Scientist: What surface does this nanobody cover on its target, the HTH-type transcriptional repressor NicR?

The target is: MTTKLYMLEEQVGFIMRLAGQRHSGIFKAHALLGLTPAQFSVLIKVLELGECSQNDLGRKTAMDVATIKGVVERLRARDLVYVKPDPSDKRRALVVPIEGTKAMAQDLKDAGHQIIKETLEPLSVSESELFLTLLAKIS

The starting binder is: QLQLVESGGGLVQAGGSLRLSCTASGSVDLMGWFRQGPGKEREFVAYIMWKTGKTYYADSVKGRFTISRDNAKNTLYLQMNSLKSEDTAVYYCAAIPDGEDGPLVWGKGTRVTVSS

Here is the predicted structure of the unmutated complex.
Amino acid sequence: MTTKLYMLEEQVGFIMRLAGQRHSGIFKAHALLGLTPAQFSVLIKVLELGECSQNDLGRKTAMDVATIKGVVERLRARDLVYVKPDPSDKRRALVVPIEGTKAMAQDLKDAGHQIIKETLEPLSVSESELFLTLLAKIS
Amino acid sequence: QLQLVESGGGLVQAGGSLRLSCTASGSVDLMGWFRQGPGKEREFVAYIMWKTGKTYYADSVKGRFTISRDNAKNTLYLQMNSLKSEDTAVYYCAAIPDGEDGPLVWGKGTRVTVSS
């Protein structure tokens, strides 16, 4: 078959947009502090690591330099993190969660787990594993 | 635009108690208390998630301080018991406004002095 009709509802971009809309609603329902997905990702990563340079956070969360800078500044303005000099490399600054953020770490993780569970709820365990594998291939 | 008005600070003997209050002028997602002792950096004391009432405490105050809220009065409380000299500080009310990307808002602070 050399020609196929273009059907909007069958296009991957359209389907991904619908899935993205559903995920966004689920995320908003469980997000603490009105955190955006980007802010949540960076905050979770810095809690995992204990501290991390801003550039490393960008790499570990797949954000370019401008994006990670903006996200860190928003978290700092909310006093969820602070920045200190890296003792091992004077040219770097480390992003560090404050004690209040560490105290909320488990609730943030629980929110993340619930978002995952609800987003993947229509899928079986094996379907979820395959879905994430295939989605990662095209990311 | 969100404003925080604190009260309740004062002088108290070690082992004594004080209750701090903070009234917010608008909707909040989180409220809490920080403190800054002489020559020290400002440190976290306690948070309360406004909708759920879930509370979080610094290790240094667990079991002695209780954070609470009155939704109808839009007022945050900090009950401080078994006070120690190291609790001497200016106590600041802080809030995250209800809404994405709002900066943390601070009160003017109320002084607590614990004498031996």

Colleague: It covers a patch of helices and loops where hydrophobic side chains lie among charged ones. All the structures and outcomes here are computed, with none of them measured. Numbering runs sequentially along each chain, without an antibody scheme. Each trial makes swaps in the template, the best binder so far, and is compared with it.

Scientist: What happens with M49F+I96L+L104F?

Colleague: It ranks far lower. In the template, M49 in CDR2 rests on target L32 and L33. In CDR3, I96 meets target L33 and R78, while L104 lies against target R78 and D79 and shares a backbone hydrogen bond with target A77. The swaps stay hydrophobic but change shape. The variant cannot be placed reliably, so no single swap can be blamed.

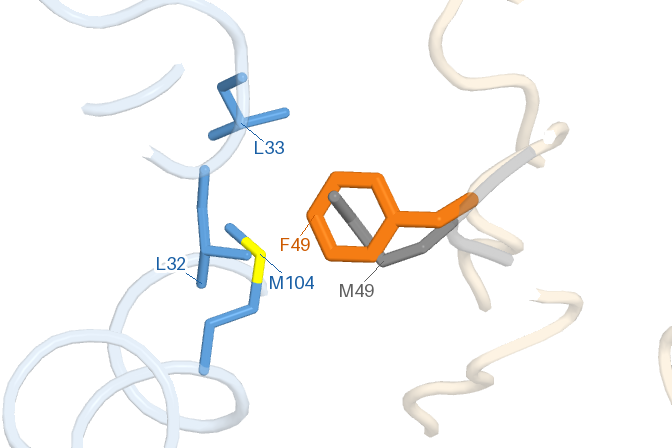
M49F is shown beside target L32, L33 and M104, with the old side chain gray, the new one orange and target residues blue. Throughout, dashed lines are the polar contacts of just the one model drawn; the discussion ignores those that don't recur across predictions.

Scientist: And Y47R+I96L?

Colleague: Predicted binding is much weaker. The binder's Y47, just before CDR2, lies against target G100 and M104. Arginine brings charge to that largely nonpolar spot, a plausible cost, but the new pose is uncertain and I96L may contribute.

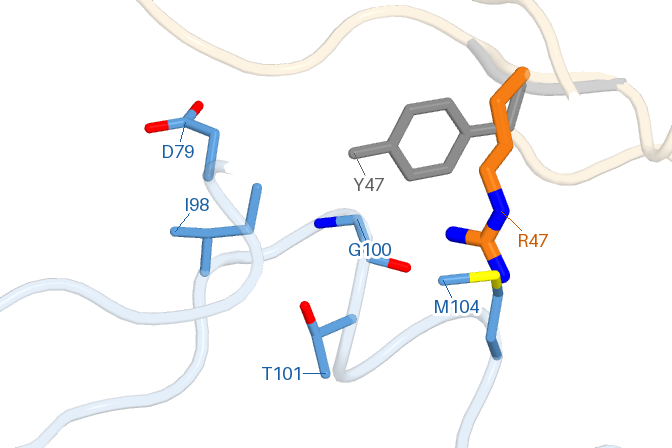
Y47R, with the variant laid onto the earlier design's pose, appears near target I98, G100 and M104.

Scientist: How does Y47I+Y56K+I96F fare?

Colleague: Computed binding goes down sharply, with no dependable pose. The binder's Y56, just past CDR2, normally covers target A103, M104 and D107 and hydrogen-bonds to that aspartate. Lysine could pair with the acid in principle, but removing both tyrosines probably sacrifices broad packing on this helix. The bulkier F96 may also matter.

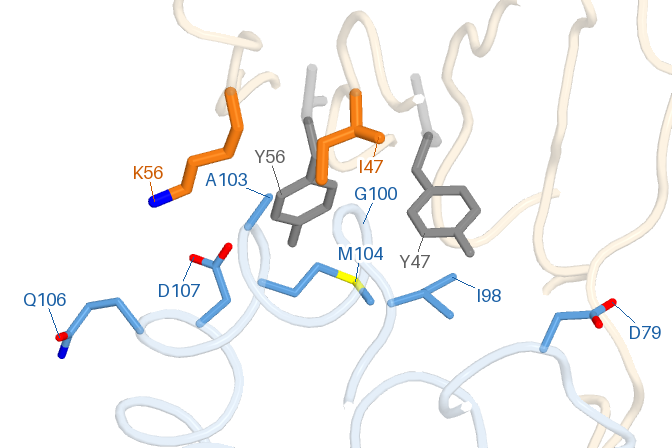
Y56K and Y47I are shown with target G100, A103, M104 and D107.

Scientist: What about I96L alone?

Colleague: It ranks lower. Isoleucine contacts target L33 and R78, whereas the leucine variant has no trustworthy placement. The side chains are equal in size, so the position of the branch seems to matter in this template.

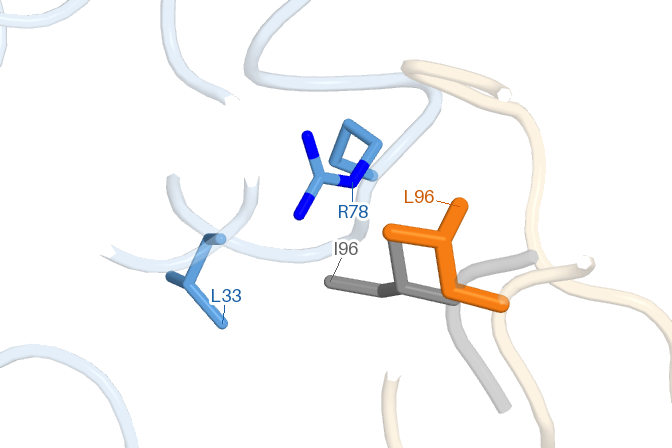
I96L is shown with target L33 and R78.

Scientist: What does M49W+G99A+L104F do?

Colleague: It makes predicted binding far weaker. Large rings replace the binder's methionine by target L32 and L33 and its leucine by target R78 and D79. Binder G99 has no lasting target contact, though alanine could restrict CDR3. Crowding is possible, but the pose is too uncertain to tell.

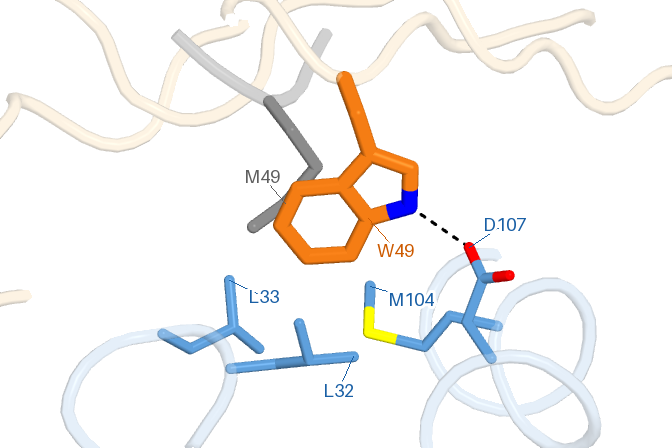
M49W appears with target L32, L33, M104 and D107.

Scientist: And D29A+D101L?

Colleague: That pair ranks lower. D29, in CDR1, only grazes target L33 and G34, while D101, in CDR3, hydrogen-bonds to target Q39. Leucine's side chain cannot make that bond, which may explain the drop, although the swaps come together and their new contacts are unresolved.

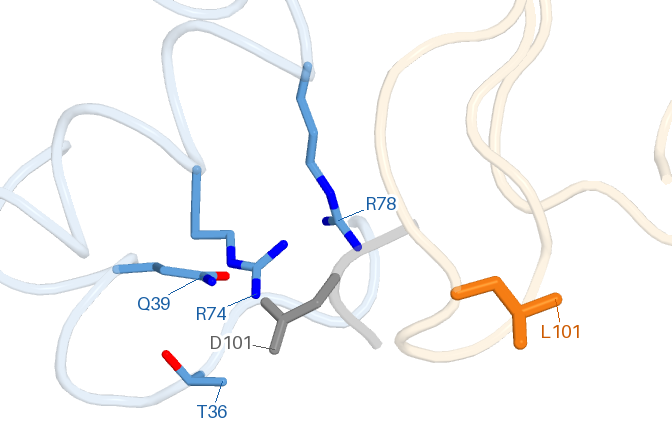
D101L, with the variant laid onto the earlier design's pose, appears by target T36, Q39, R74 and R78.

Scientist: How about D29L?

Colleague: Computed binding goes up, and this becomes the template. Where aspartate merely brushes target L33 and G34, leucine settles against target L33. Contact between hydrophobic side chains probably makes better use of this loop.

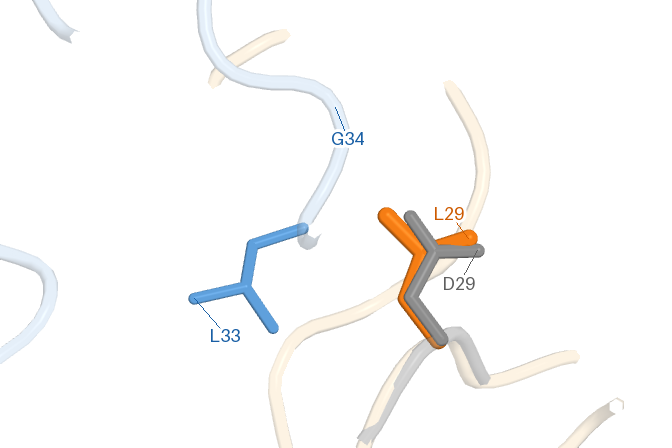
D29L is shown beside target L33 and G34.

Scientist: What does L104F do by itself?

Colleague: It ranks far lower. Phenylalanine keeps contact with target D79 but loses leucine's packing against target R78 and the backbone hydrogen bond with target A77. The binder's P103 also leaves that alanine. The ring appears to displace this stretch of CDR3 with nothing to compensate.

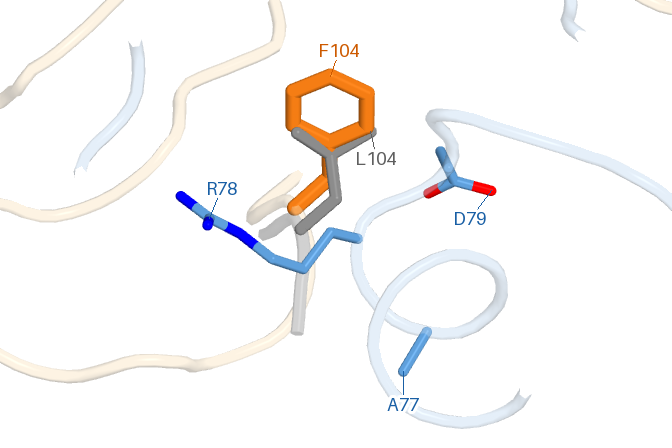
L104F appears with target A77, R78 and D79.

Scientist: And M49R?

Colleague: Predicted binding is much weaker. Methionine offers a flexible, nonpolar partner for target L32 and L33. A charged group probably suits those leucines poorly, though the variant yields no reliable arrangement to inspect.

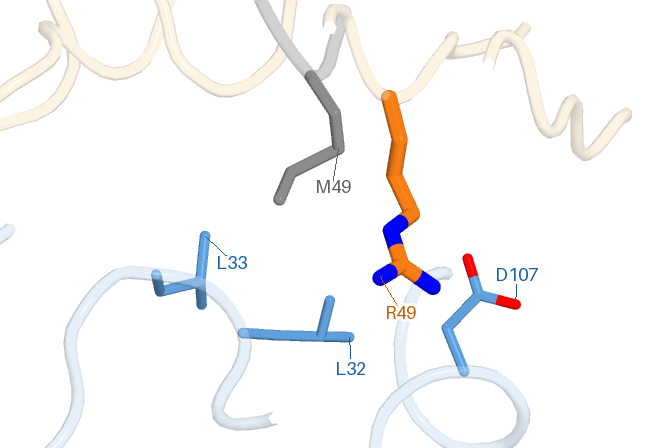
M49R is shown near target L32, L33 and D107.

Scientist: How does I96L fare on the template carrying L29?

Colleague: Computed binding goes down. Here isoleucine contacts target L33, and leucine reaches target R78 as well. However, the binder's G102 loses its backbone hydrogen bond to that arginine. The added packing may not repay the disturbance further along the loop.

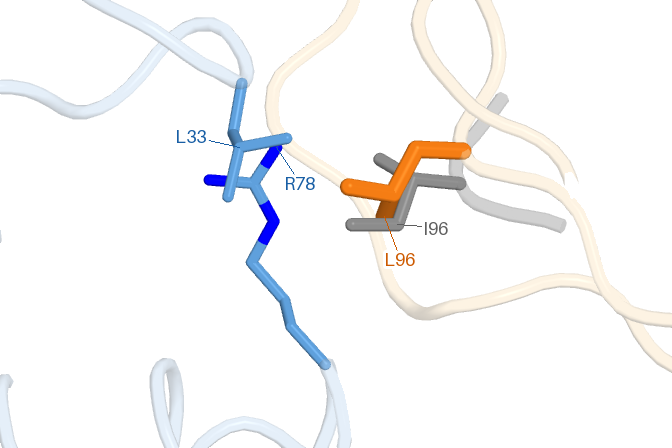
I96L is drawn alongside target L33 and R78.

Scientist: What about L29E+M49F+T52I?

Colleague: It ranks much lower. E29 keeps the packing against target L33 and adds a hydrogen bond to its backbone. F49 retains target L32 and L33 and reaches target M104. Position 52, in CDR2, has no persistent contact either way, and binder R42 gains a salt bridge with target D79. These apparent gains do not explain the result.

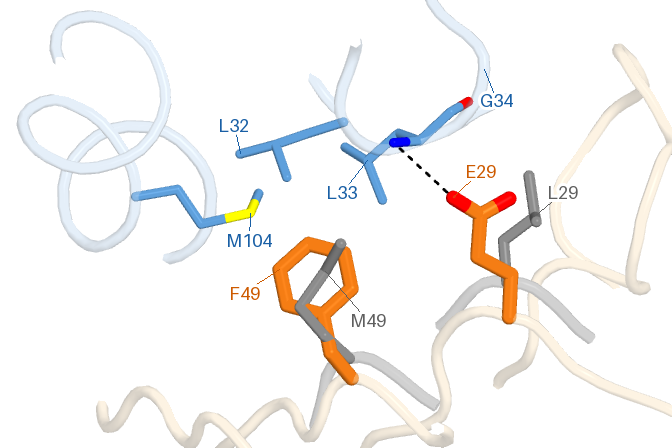
M49F and L29E appear with target L32, L33, G34 and M104.

Scientist: And K51N+I96A+L104F?

Colleague: Computed binding goes down steeply. Position 51, in CDR2, makes no consistent contact before or after. The small A96 scarcely reaches target L33, which isoleucine covers. F104 gives up target A77 and R78, keeping target D79 and adding a backbone hydrogen bond to it.

Elsewhere, binder F34 loses target I98 and binder D59 leaves target E99, while binder F44 gains target A103 and binder D101 gains target R74 and R78. Such scattered changes suggest that the whole interface shifts.

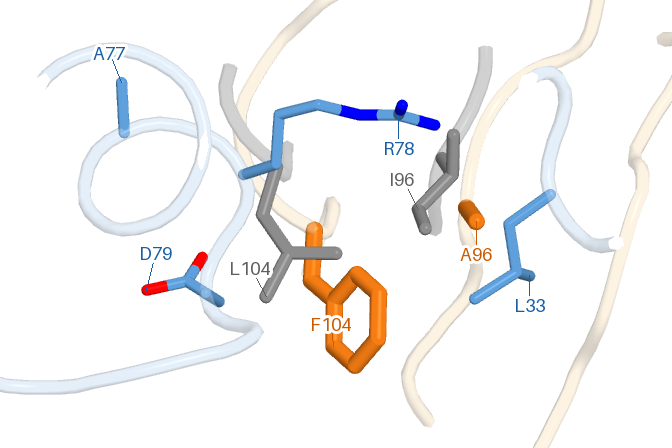
L104F and I96A are shown with target L33, A77, R78 and D79.

Scientist: What happens with G102P?

Colleague: Predicted binding is weaker. Proline keeps glycine's backbone hydrogen bond to target R78 and adds contact with target G34, whose backbone now bonds with that of binder D101. Binder L30 and E100 also reach target M104 and T36, respectively. But binder P103 and L104 both lose their hold on target A77. The rigid ring may reshape CDR3 at that segment's expense.

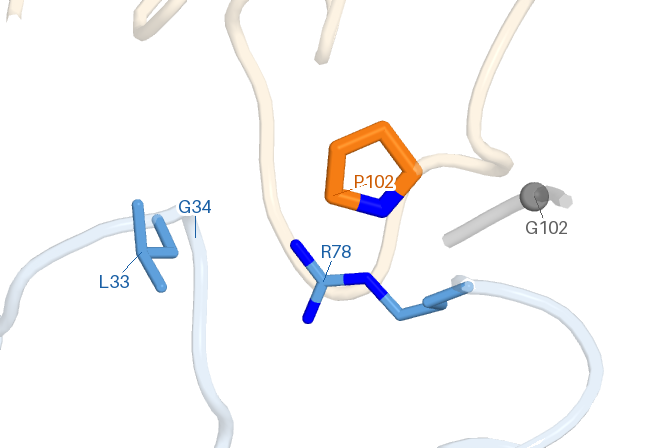
G102P appears beside target L33, G34 and R78.

Scientist: How does L29E+P103E+L104F fare?

Colleague: It ranks higher, and all three swaps enter the template. Like leucine, E29 lies against target L33, but it also hydrogen-bonds to the backbone of target L33 and G34. E103 keeps proline's contact with target A77, adds target R78 and forms a salt bridge with target R74. F104 again retains only target D79. Binder L30, F44 and E100 gain target M104, A103 and T36, respectively, while binder M49 loses target L33.

An acid beside two arginines could plausibly offset the cost of F104, but no variant isolates P103E, so the credit belongs to the combination.

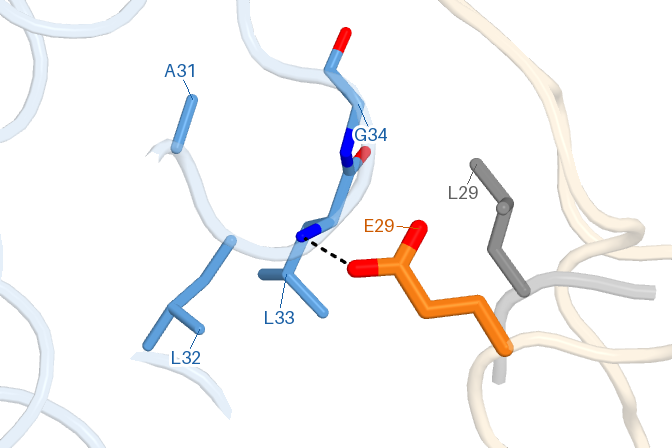
L29E is shown with target A31, L32, L33 and G34.

Scientist: And V28A+I96L?

Colleague: Predicted binding is stronger, and both swaps are kept. In this template I96 only skims target L33 and R78, whereas leucine rests against target L33. Position 28, in CDR1, has no stable target contact with either side chain. Binder E29 loses its bond to target G34, and binder L30 leaves target L33. Since I96L alone ranks lower on earlier templates, the altered surroundings, V28A or both may account for the difference.

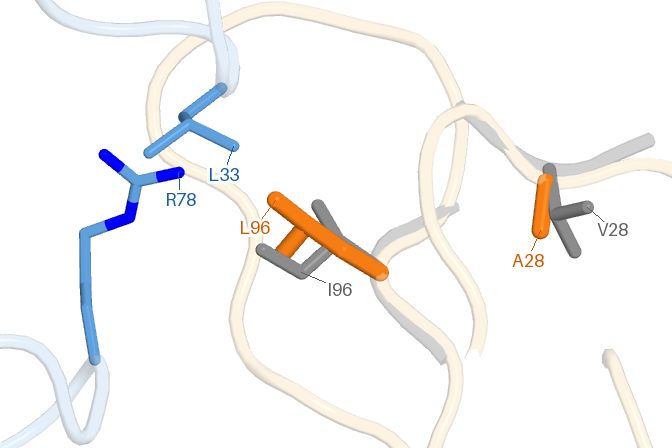
I96L and V28A appear with target L33 and R78.

Scientist: Which design is best overall?

Colleague: The one carrying V28A+D29E+I96L+P103E+L104F relative to the start. It ranks far higher than the starting binder, and its interface is predicted with confidence.

Its sequence is: QLQLVESGGGLVQAGGSLRLSCTASGSAELMGWFRQGPGKEREFVAYIMWKTGKTYYADSVKGRFTISRDNAKNTLYLQMNSLKSEDTAVYYCAALPDGEDGEFVWGKGTRVTVSS

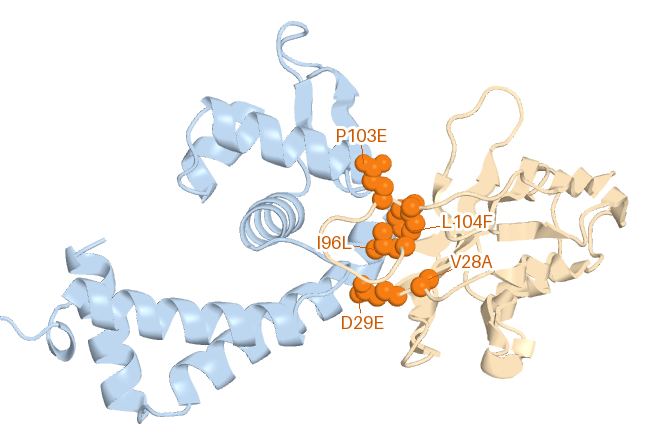
The whole final complex shows the target in pale blue and the binder in pale orange, with side chains that differ from the start as orange spheres.

Scientist: So what does this target want from a binder?

Colleague: The predictions favor aromatic packing along target I98 to D107, supplied by binder F34, F44, Y47 and Y56, with binder K54 forming a salt bridge to target D107. At target L33, they favor a side chain at binder position 29 that can pack, either leucine or, in the right combination, glutamate. They also favor an aliphatic residue at binder position 96, with the choice of isoleucine or leucine depending on context.

Target R74 and R78 are matched by acids in CDR3, D101 and E103, and by a backbone hydrogen bond from binder G102. Target D79 takes a salt bridge from binder R42 and packing from binder F104 and W106.

In the binder, the predictions argue against arginine at 49, proline at 102 and L104F on its own. Rings at 49, replacement of Y47 or Y56, and loss of D101 also look unfavorable, though that evidence comes only from combined swaps. Added contacts alone do not ensure stronger predicted binding, so each swap needs judging together with its neighbors.